Side-chain substitutions in a minibinder against a Facklamia hominis protein

The target is the UPF0122 protein QP433_04025 from Facklamia hominis, and the sequence used here may represent a single domain.

Target sequence: MTLEKTVYMNKLLSFYQDLLTEKQQAIMRDYYEEDYSLAEISQNQGISRQGVHDHVRRSEQALLELESVLHLAQKSDQRLANYRHLESIIDRPTEASHLLKQLIQEEMNL

The binding site is mostly helical. It includes nonpolar target residues such as Leu19, Leu72, Leu86, Ile90, Leu99 and Leu103, interspersed with the basic Lys75 and Arg79 and the acidic Glu95 and Glu107. The binder is a 67-residue miniprotein with two helices joined by a loop.

Starting binder sequence: GRALRRLLRGQRRIRRRIYRALERIAELVERQTDEDEVRRIKRAIERIRRREREWDALLEEIEEALR

This is the structural model for those sequences.
């Protein structure tokens, strides 16, 4: 599993996890957020290792499909790029720069 | 269902906050910056507004199709 895939899947989960079943959410949190092995997740969730693998794969497919329709992660990336560009061309405003920094912070969920 | 509608409603709420913030930024910039810089910044802001409107129209279409 590459670092890039892990980062991307966590971004998709931040937008879409509530659209997964409760069981899928728990398994995906264990897998992507907690970084547990399939064996550890199998023990935590009371299902076979193959069952964990199948749930992870199905959940990944569902997240990708949701993003292909809703594009929330892509839009978030576009907003951040646009805000940073706008920040780079606003030279000296104090209140305007503050509001823009707030937009950036809200989009990053810091 | 219910979770999807809640997600889409949340996105509309976020969009409204973005529009409000961009409007305020444009007002502040217009009062405190030279005309060429103001024009450049307002063009950048309008590009952002246009992208958000296109996005909002897409989300409305999806919401309608799911009814």

All structures and binding effects described here are computed estimates, and none has been tested by experiment. Each round makes one substitution in the baseline, the best design up to that point, and compares the variant with it.

In round 1, predicted affinity for the target decreases following W55R. Trp55, in the binder's second helix, lies against the target's His71, Leu72 and Lys75. The arginine variant cannot be placed reliably on the target, so its contacts are unknown. A plausible cause is that a broad nonpolar surface gives way to a positive charge beside Lys75.

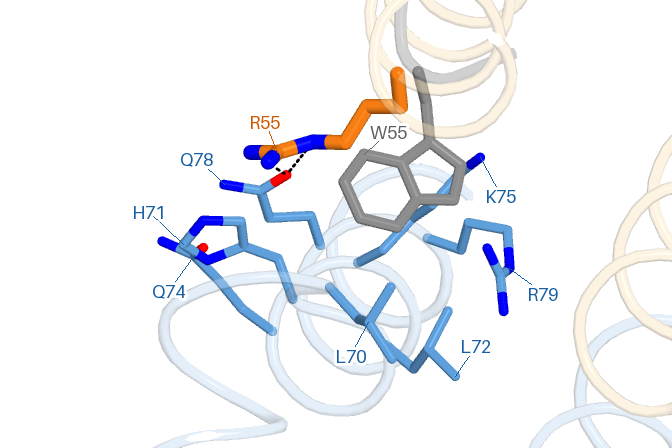
W55R near the target's His71, Leu72 and Lys75, with the old side chain in gray, the new one in orange and target residues in blue. Throughout, dashed lines are the polar contacts of just the one model drawn; the text goes by what most predictions agree on, which may be fewer bonds.

Round 2 tests I25V, which is classed as affinity-reducing in the prediction. Ile25, in the binder's first helix, meets a nonpolar patch formed by the target's Ala96, Leu99 and Leu100. No dependable complex emerges with valine, which is one carbon shorter and probably underfills the space.

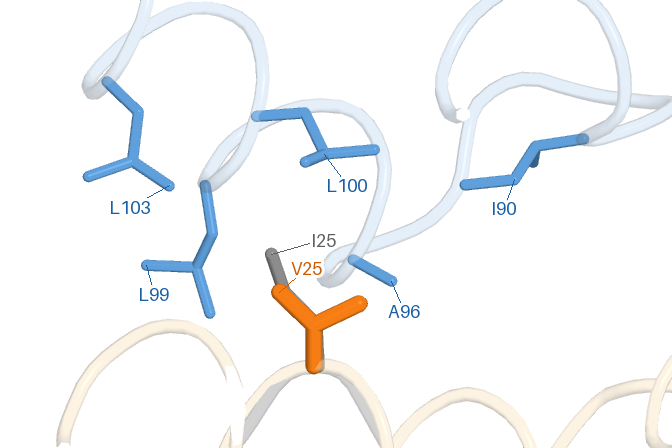
I25V beside the target's Ala96, Leu99 and Leu100.

The I45T variant of round 3 is predicted to be a weaker binder than the baseline. Ile45, in the binder's second helix, rests on the target's Leu86, and with threonine the binding arrangement becomes uncertain. Threonine keeps the branched shape but is smaller and carries a hydroxyl, for which a leucine side chain offers no hydrogen-bonding partner.

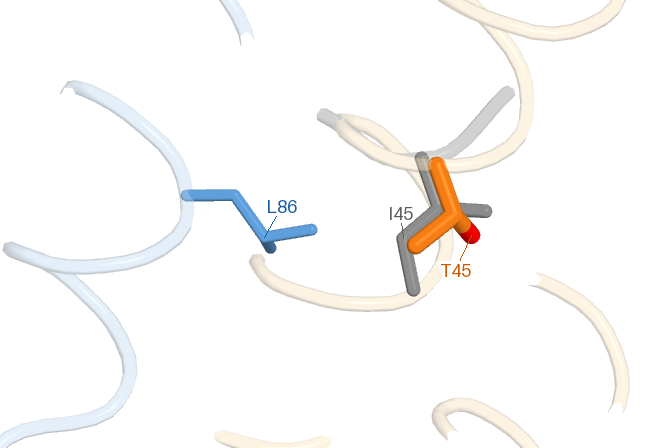
I45T beside the target's Leu86.

After A3L in round 4, computed affinity is reduced. Ala3, near the start of the binder's first helix, only grazes the target's Asp18 and Leu19. Leucine offers more nonpolar surface, yet the variant has no well-defined position on the target. The contacts do not reveal why.

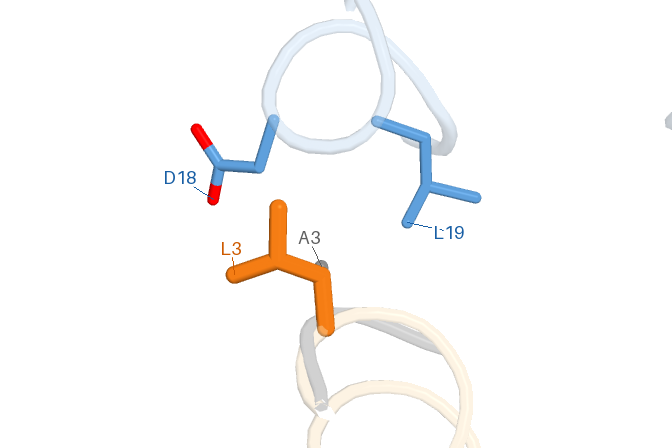
A3L near the target's Asp18 and Leu19.

In round 5, modeled affinity falls with V29M. Val29, late in the binder's first helix, touches the target's Ile90, while the methionine variant yields no trustworthy complex. Both residues are nonpolar, so the difficulty may lie in fitting a long, flexible chain where a compact one sat.

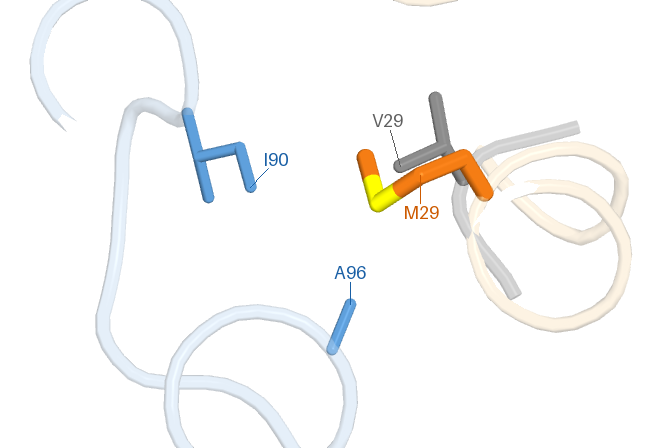
V29M near the target's Ile90 and Ala96.

Round 6 introduces T33F, and the prediction classes it as affinity-enhancing. Thr33, in the binder's loop, has no consistent contact with the target. Phe33 reaches the target's Ile90, Arg92 and Thr94, so the gain probably comes from covering a surface that threonine left unused. Elsewhere, the binder's Leu7 picks up the target's Leu19, and the binder's Glu37 no longer sits close to the like-charged Asp91 of the target. These changes accompany the loss of binder contacts from Ile25 to Ala96 and from Ile62 to Val69. The baseline now includes T33F.

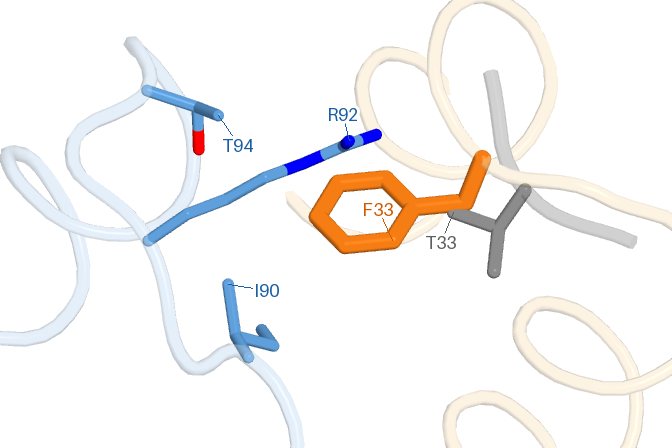
T33F with the target's Ile90, Arg92 and Thr94.

The A21S variant of round 7 is expected to bind about as well as the baseline. Alanine and serine at this position in the binder's first helix both touch the target's Leu103. The small hydroxyl appears to be tolerated without adding anything, and Ala21 is retained.

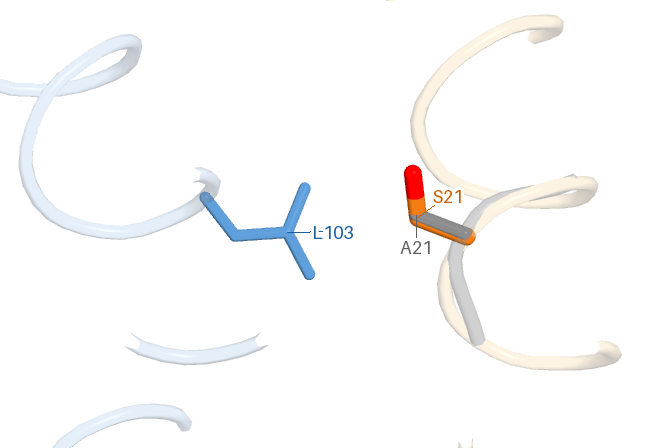
A21S beside the target's Leu103.

Predicted affinity after L22Q, in round 8, is lower. The binder's Leu22 also lies against the target's Leu103, and the glutamine variant cannot be docked with confidence. A polar amide is costly to bury without hydrogen-bonding partners, which may explain why this position is less forgiving than its neighbor.

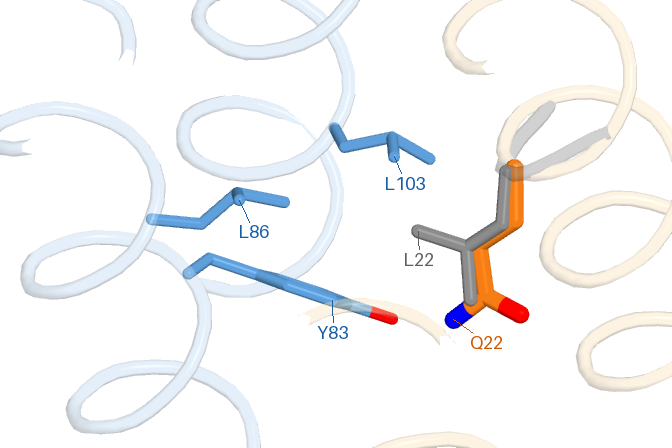
L22Q near the target's Tyr83, Leu86 and Leu103.

In round 9, computed affinity drops sharply following L28W. Leu28, in the binder's first helix, fits against the target's Glu95 and Ala96. With tryptophan, no credible arrangement of the two proteins is found. The rigid double ring is probably too large for a place where the helices approach closely.

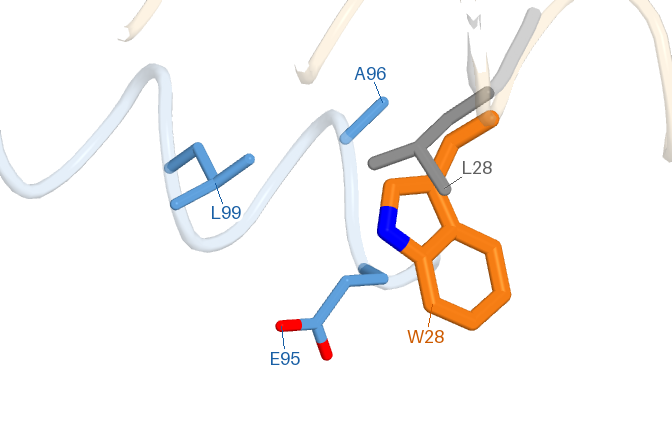
L28W near the target's Glu95, Ala96 and Leu99.

Round 10 makes the substitution W55M, predicted to be affinity-enhancing. In the current baseline, the binder's Trp55 contacts the target's Leu72 and Lys75, and Met55 keeps both. The differences appear elsewhere: the binder's Glu54 forms a salt bridge with Lys75, its Leu58 meets the target's Leu70, and its Ala3 meets the target's Leu19. Methionine, uncharged unlike the arginine of round 1, may preserve the nonpolar contact while letting nearby residues settle. W55M joins T33F in the baseline.

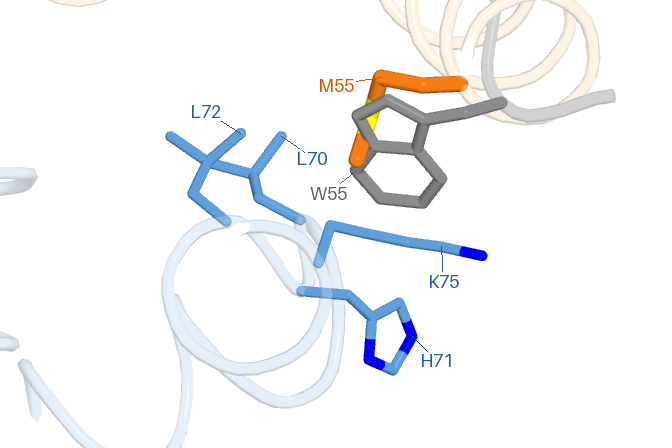
W55M with the target's Leu72 and Lys75.

The I25L variant of round 11 is modeled as an equivalent binder. The binder's Ile25 here touches the target's Leu99 and Leu100, whereas Leu25 touches Ala96 and Leu99. Taken with the valine result, this suggests that side-chain volume matters more at this position than the exact branching. The baseline keeps isoleucine.

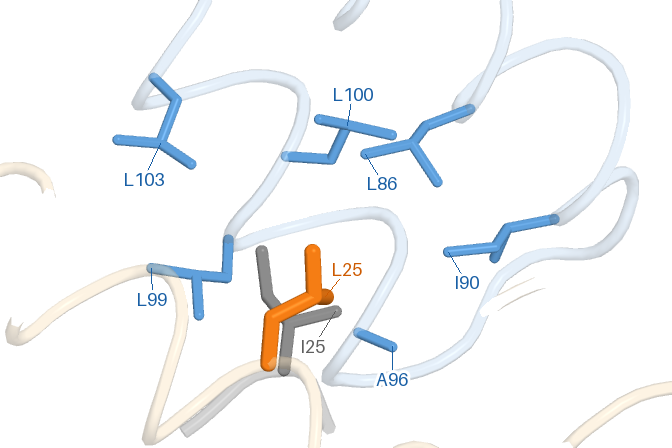
I25L among the target's Ala96, Leu99 and Leu100.

After I14R in round 12, predicted affinity is improved. Ile14, in the binder's first helix, makes only a glancing contact with the target's Leu110. Arg14 forms a salt bridge with the target's Glu107, although the contact between the binder's Leu58 and the target's Leu70 disappears. A long, basic side chain seems better suited to this acidic edge of the site than a short nonpolar one. I14R is carried forward.

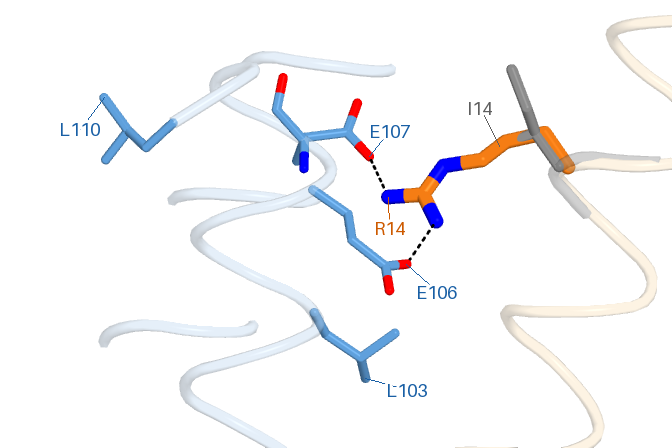
I14R near the target's Glu107 and Leu110.

In round 13, expected affinity declines with E52D. Glu52, in the binder's second helix, both lies against the target's Arg79 and forms a salt bridge with it. Asp52 still touches Arg79 but loses the bridge, probably because its carboxylate is held one carbon closer to the backbone. The binder also loses the contacts of Ile18 with Arg79, Glu54 with Lys75 and Met55 with Leu72. New contacts from its Leu22 to the target's Leu103 and its Leu59 to Leu72 apparently do not compensate.

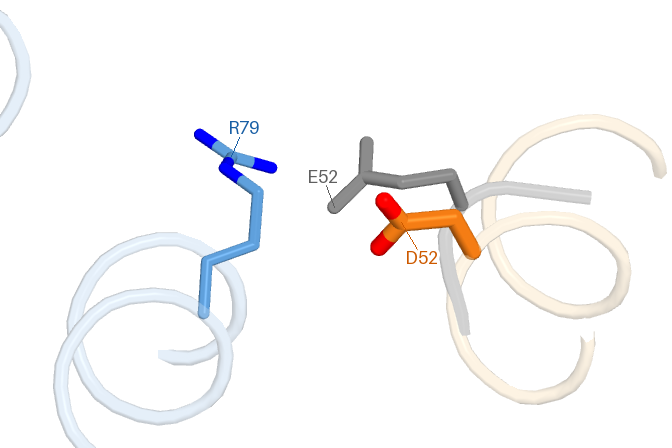
E52D beside the target's Arg79.

Round 14 examines I48Y, which the prediction classes as affinity-reducing. Ile48, in the binder's second helix, sits against the target's Asn82 and Tyr83. Tyr48 keeps Asn82, trades Tyr83 for Leu86 and makes a hydrogen bond to the target's His85. The binder's Gln11 and Val29 gain contacts with the target's Phe15 and Ile90, respectively, but its Glu54 loses the bridge to Lys75 and its Met55 leaves Leu72. The larger ring may shift the helix, illustrating that a new hydrogen bond need not improve the interface as a whole.

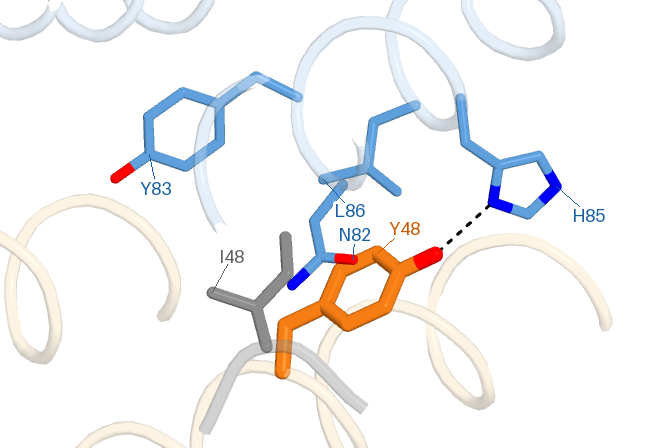
I48Y with the target's Asn82, Tyr83, His85 and Leu86.

The L58Y variant of round 15 is predicted to be a stronger binder than the baseline. Leu58, further along the binder's second helix, only brushes the target's Val69, Leu70 and His71. Tyr58 forms a hydrogen bond to the backbone of Val69, a plausible anchor where leucine had little hold. The binder's Arg15 is also no longer close to the like-charged Arg79 of the target. The salt bridge from the binder's Glu54 to Lys75 is lost again, so it is evidently not essential to a favorable prediction. L58Y enters the baseline.

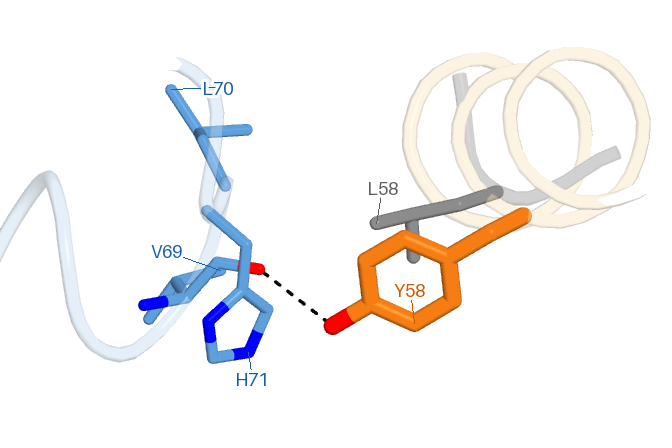
L58Y near the target's Val69, Leu70 and His71.

Computed affinity after M55W, in round 16, is essentially unchanged. The binder's Met55 now touches the target's Lys75, and the restored tryptophan touches both Lys75 and His71. The binder's Ile62 regains the target's Val69, but its Arg14 comes near the target's positively charged Arg79. Methionine's earlier advantage thus seems to depend on its setting, since Arg14 and Tyr58 have arrived in the meantime. Met55 stays.

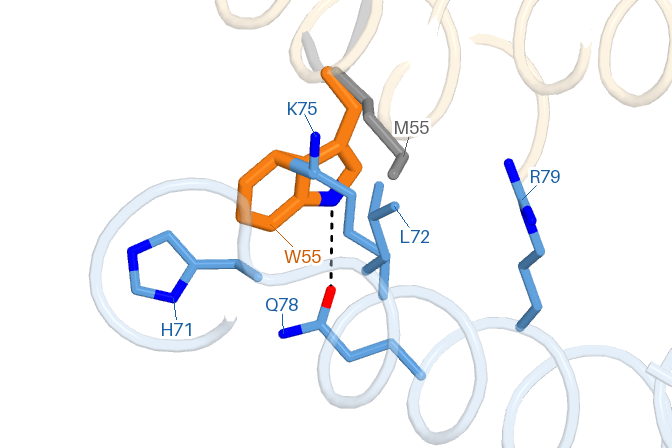
M55W with the target's His71, Leu72 and Lys75.

In round 17, predicted affinity decreases when E52D is made in the updated baseline. This time the binder's Asp52 lies against the target's Lys75 and Arg79, forming a salt bridge and a backbone hydrogen bond with Lys75. It again lacks the bridge that glutamate makes to Arg79. In addition, the binder's Leu22 gains the target's Leu103, its Ile62 loses the target's Leu70, and its Arg14 approaches Arg79. The two aspartate results suggest that reaching Arg79 matters more than simply pairing with a nearby positive charge.

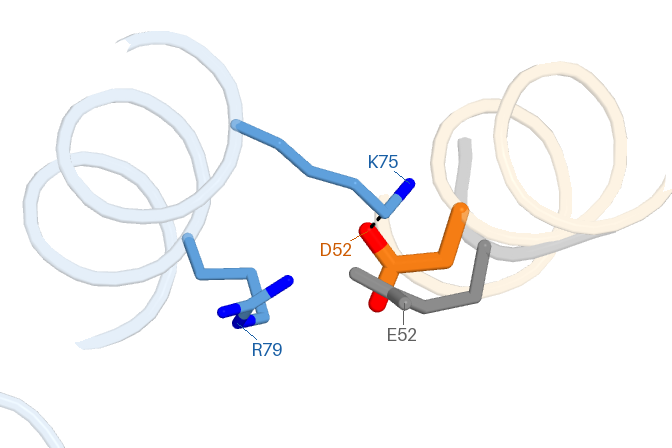
E52D near the target's Lys75 and Arg79.

The best design overall is the round 15 variant, which carries I14R, T33F, W55M and L58Y. It is predicted to bind far better than the starting design, and its interface is modeled with confidence. In this complex the binder's Arg14 lies against the target's Leu110 without the Glu107 salt bridge, so that pairing remains uncertain.

Final binder sequence: GRALRRLLRGQRRRRRRIYRALERIAELVERQFDEDEVRRIKRAIERIRRREREMDAYLEEIEEALR

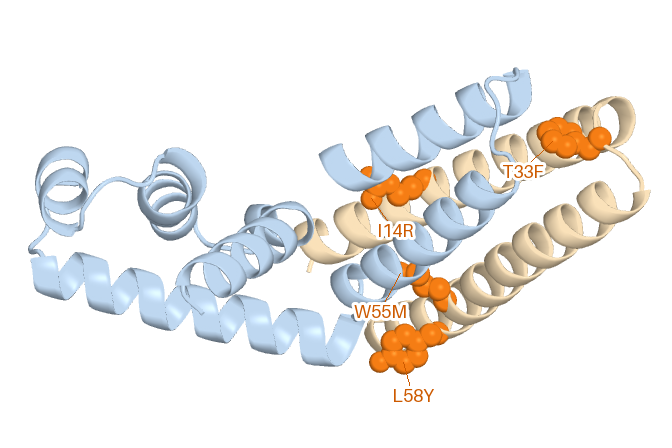
The whole final complex, with the target in pale blue, the binder in pale orange and side chains that differ from the start as orange spheres.

For this target, the predictions favor a binder with closely fitted aliphatic side chains at the center of the interface. These are isoleucine or leucine at binder position 25 against the target's Leu99 and its neighbors, Leu28 against Glu95 and Ala96, Ile45 against Leu86, and Ile48 against Asn82 and Tyr83. Leucine is preferred to glutamine at position 22, while position 21 accepts alanine or serine against Leu103. Binder residues Leu4, Leu7, Ile41 and Ile62 provide further nonpolar contacts, and Arg24 pairs with the target's Glu95, although none of these was varied.

Around this center, the predictions favor phenylalanine at binder position 33 over the target's Ile90 and Thr94, tyrosine at 58 to reach the Val69 backbone, and arginine at 14 near Glu107 and Leu110. Position 52 needs the length of glutamate to bridge to the target's Arg79, and position 55 suits methionine or tryptophan against Lys75. The changes they disfavor are shorter side chains at 25 and 52, polar ones at 22 and 45, arginine at 55, and the larger replacements tried at 3, 28, 29 and 48.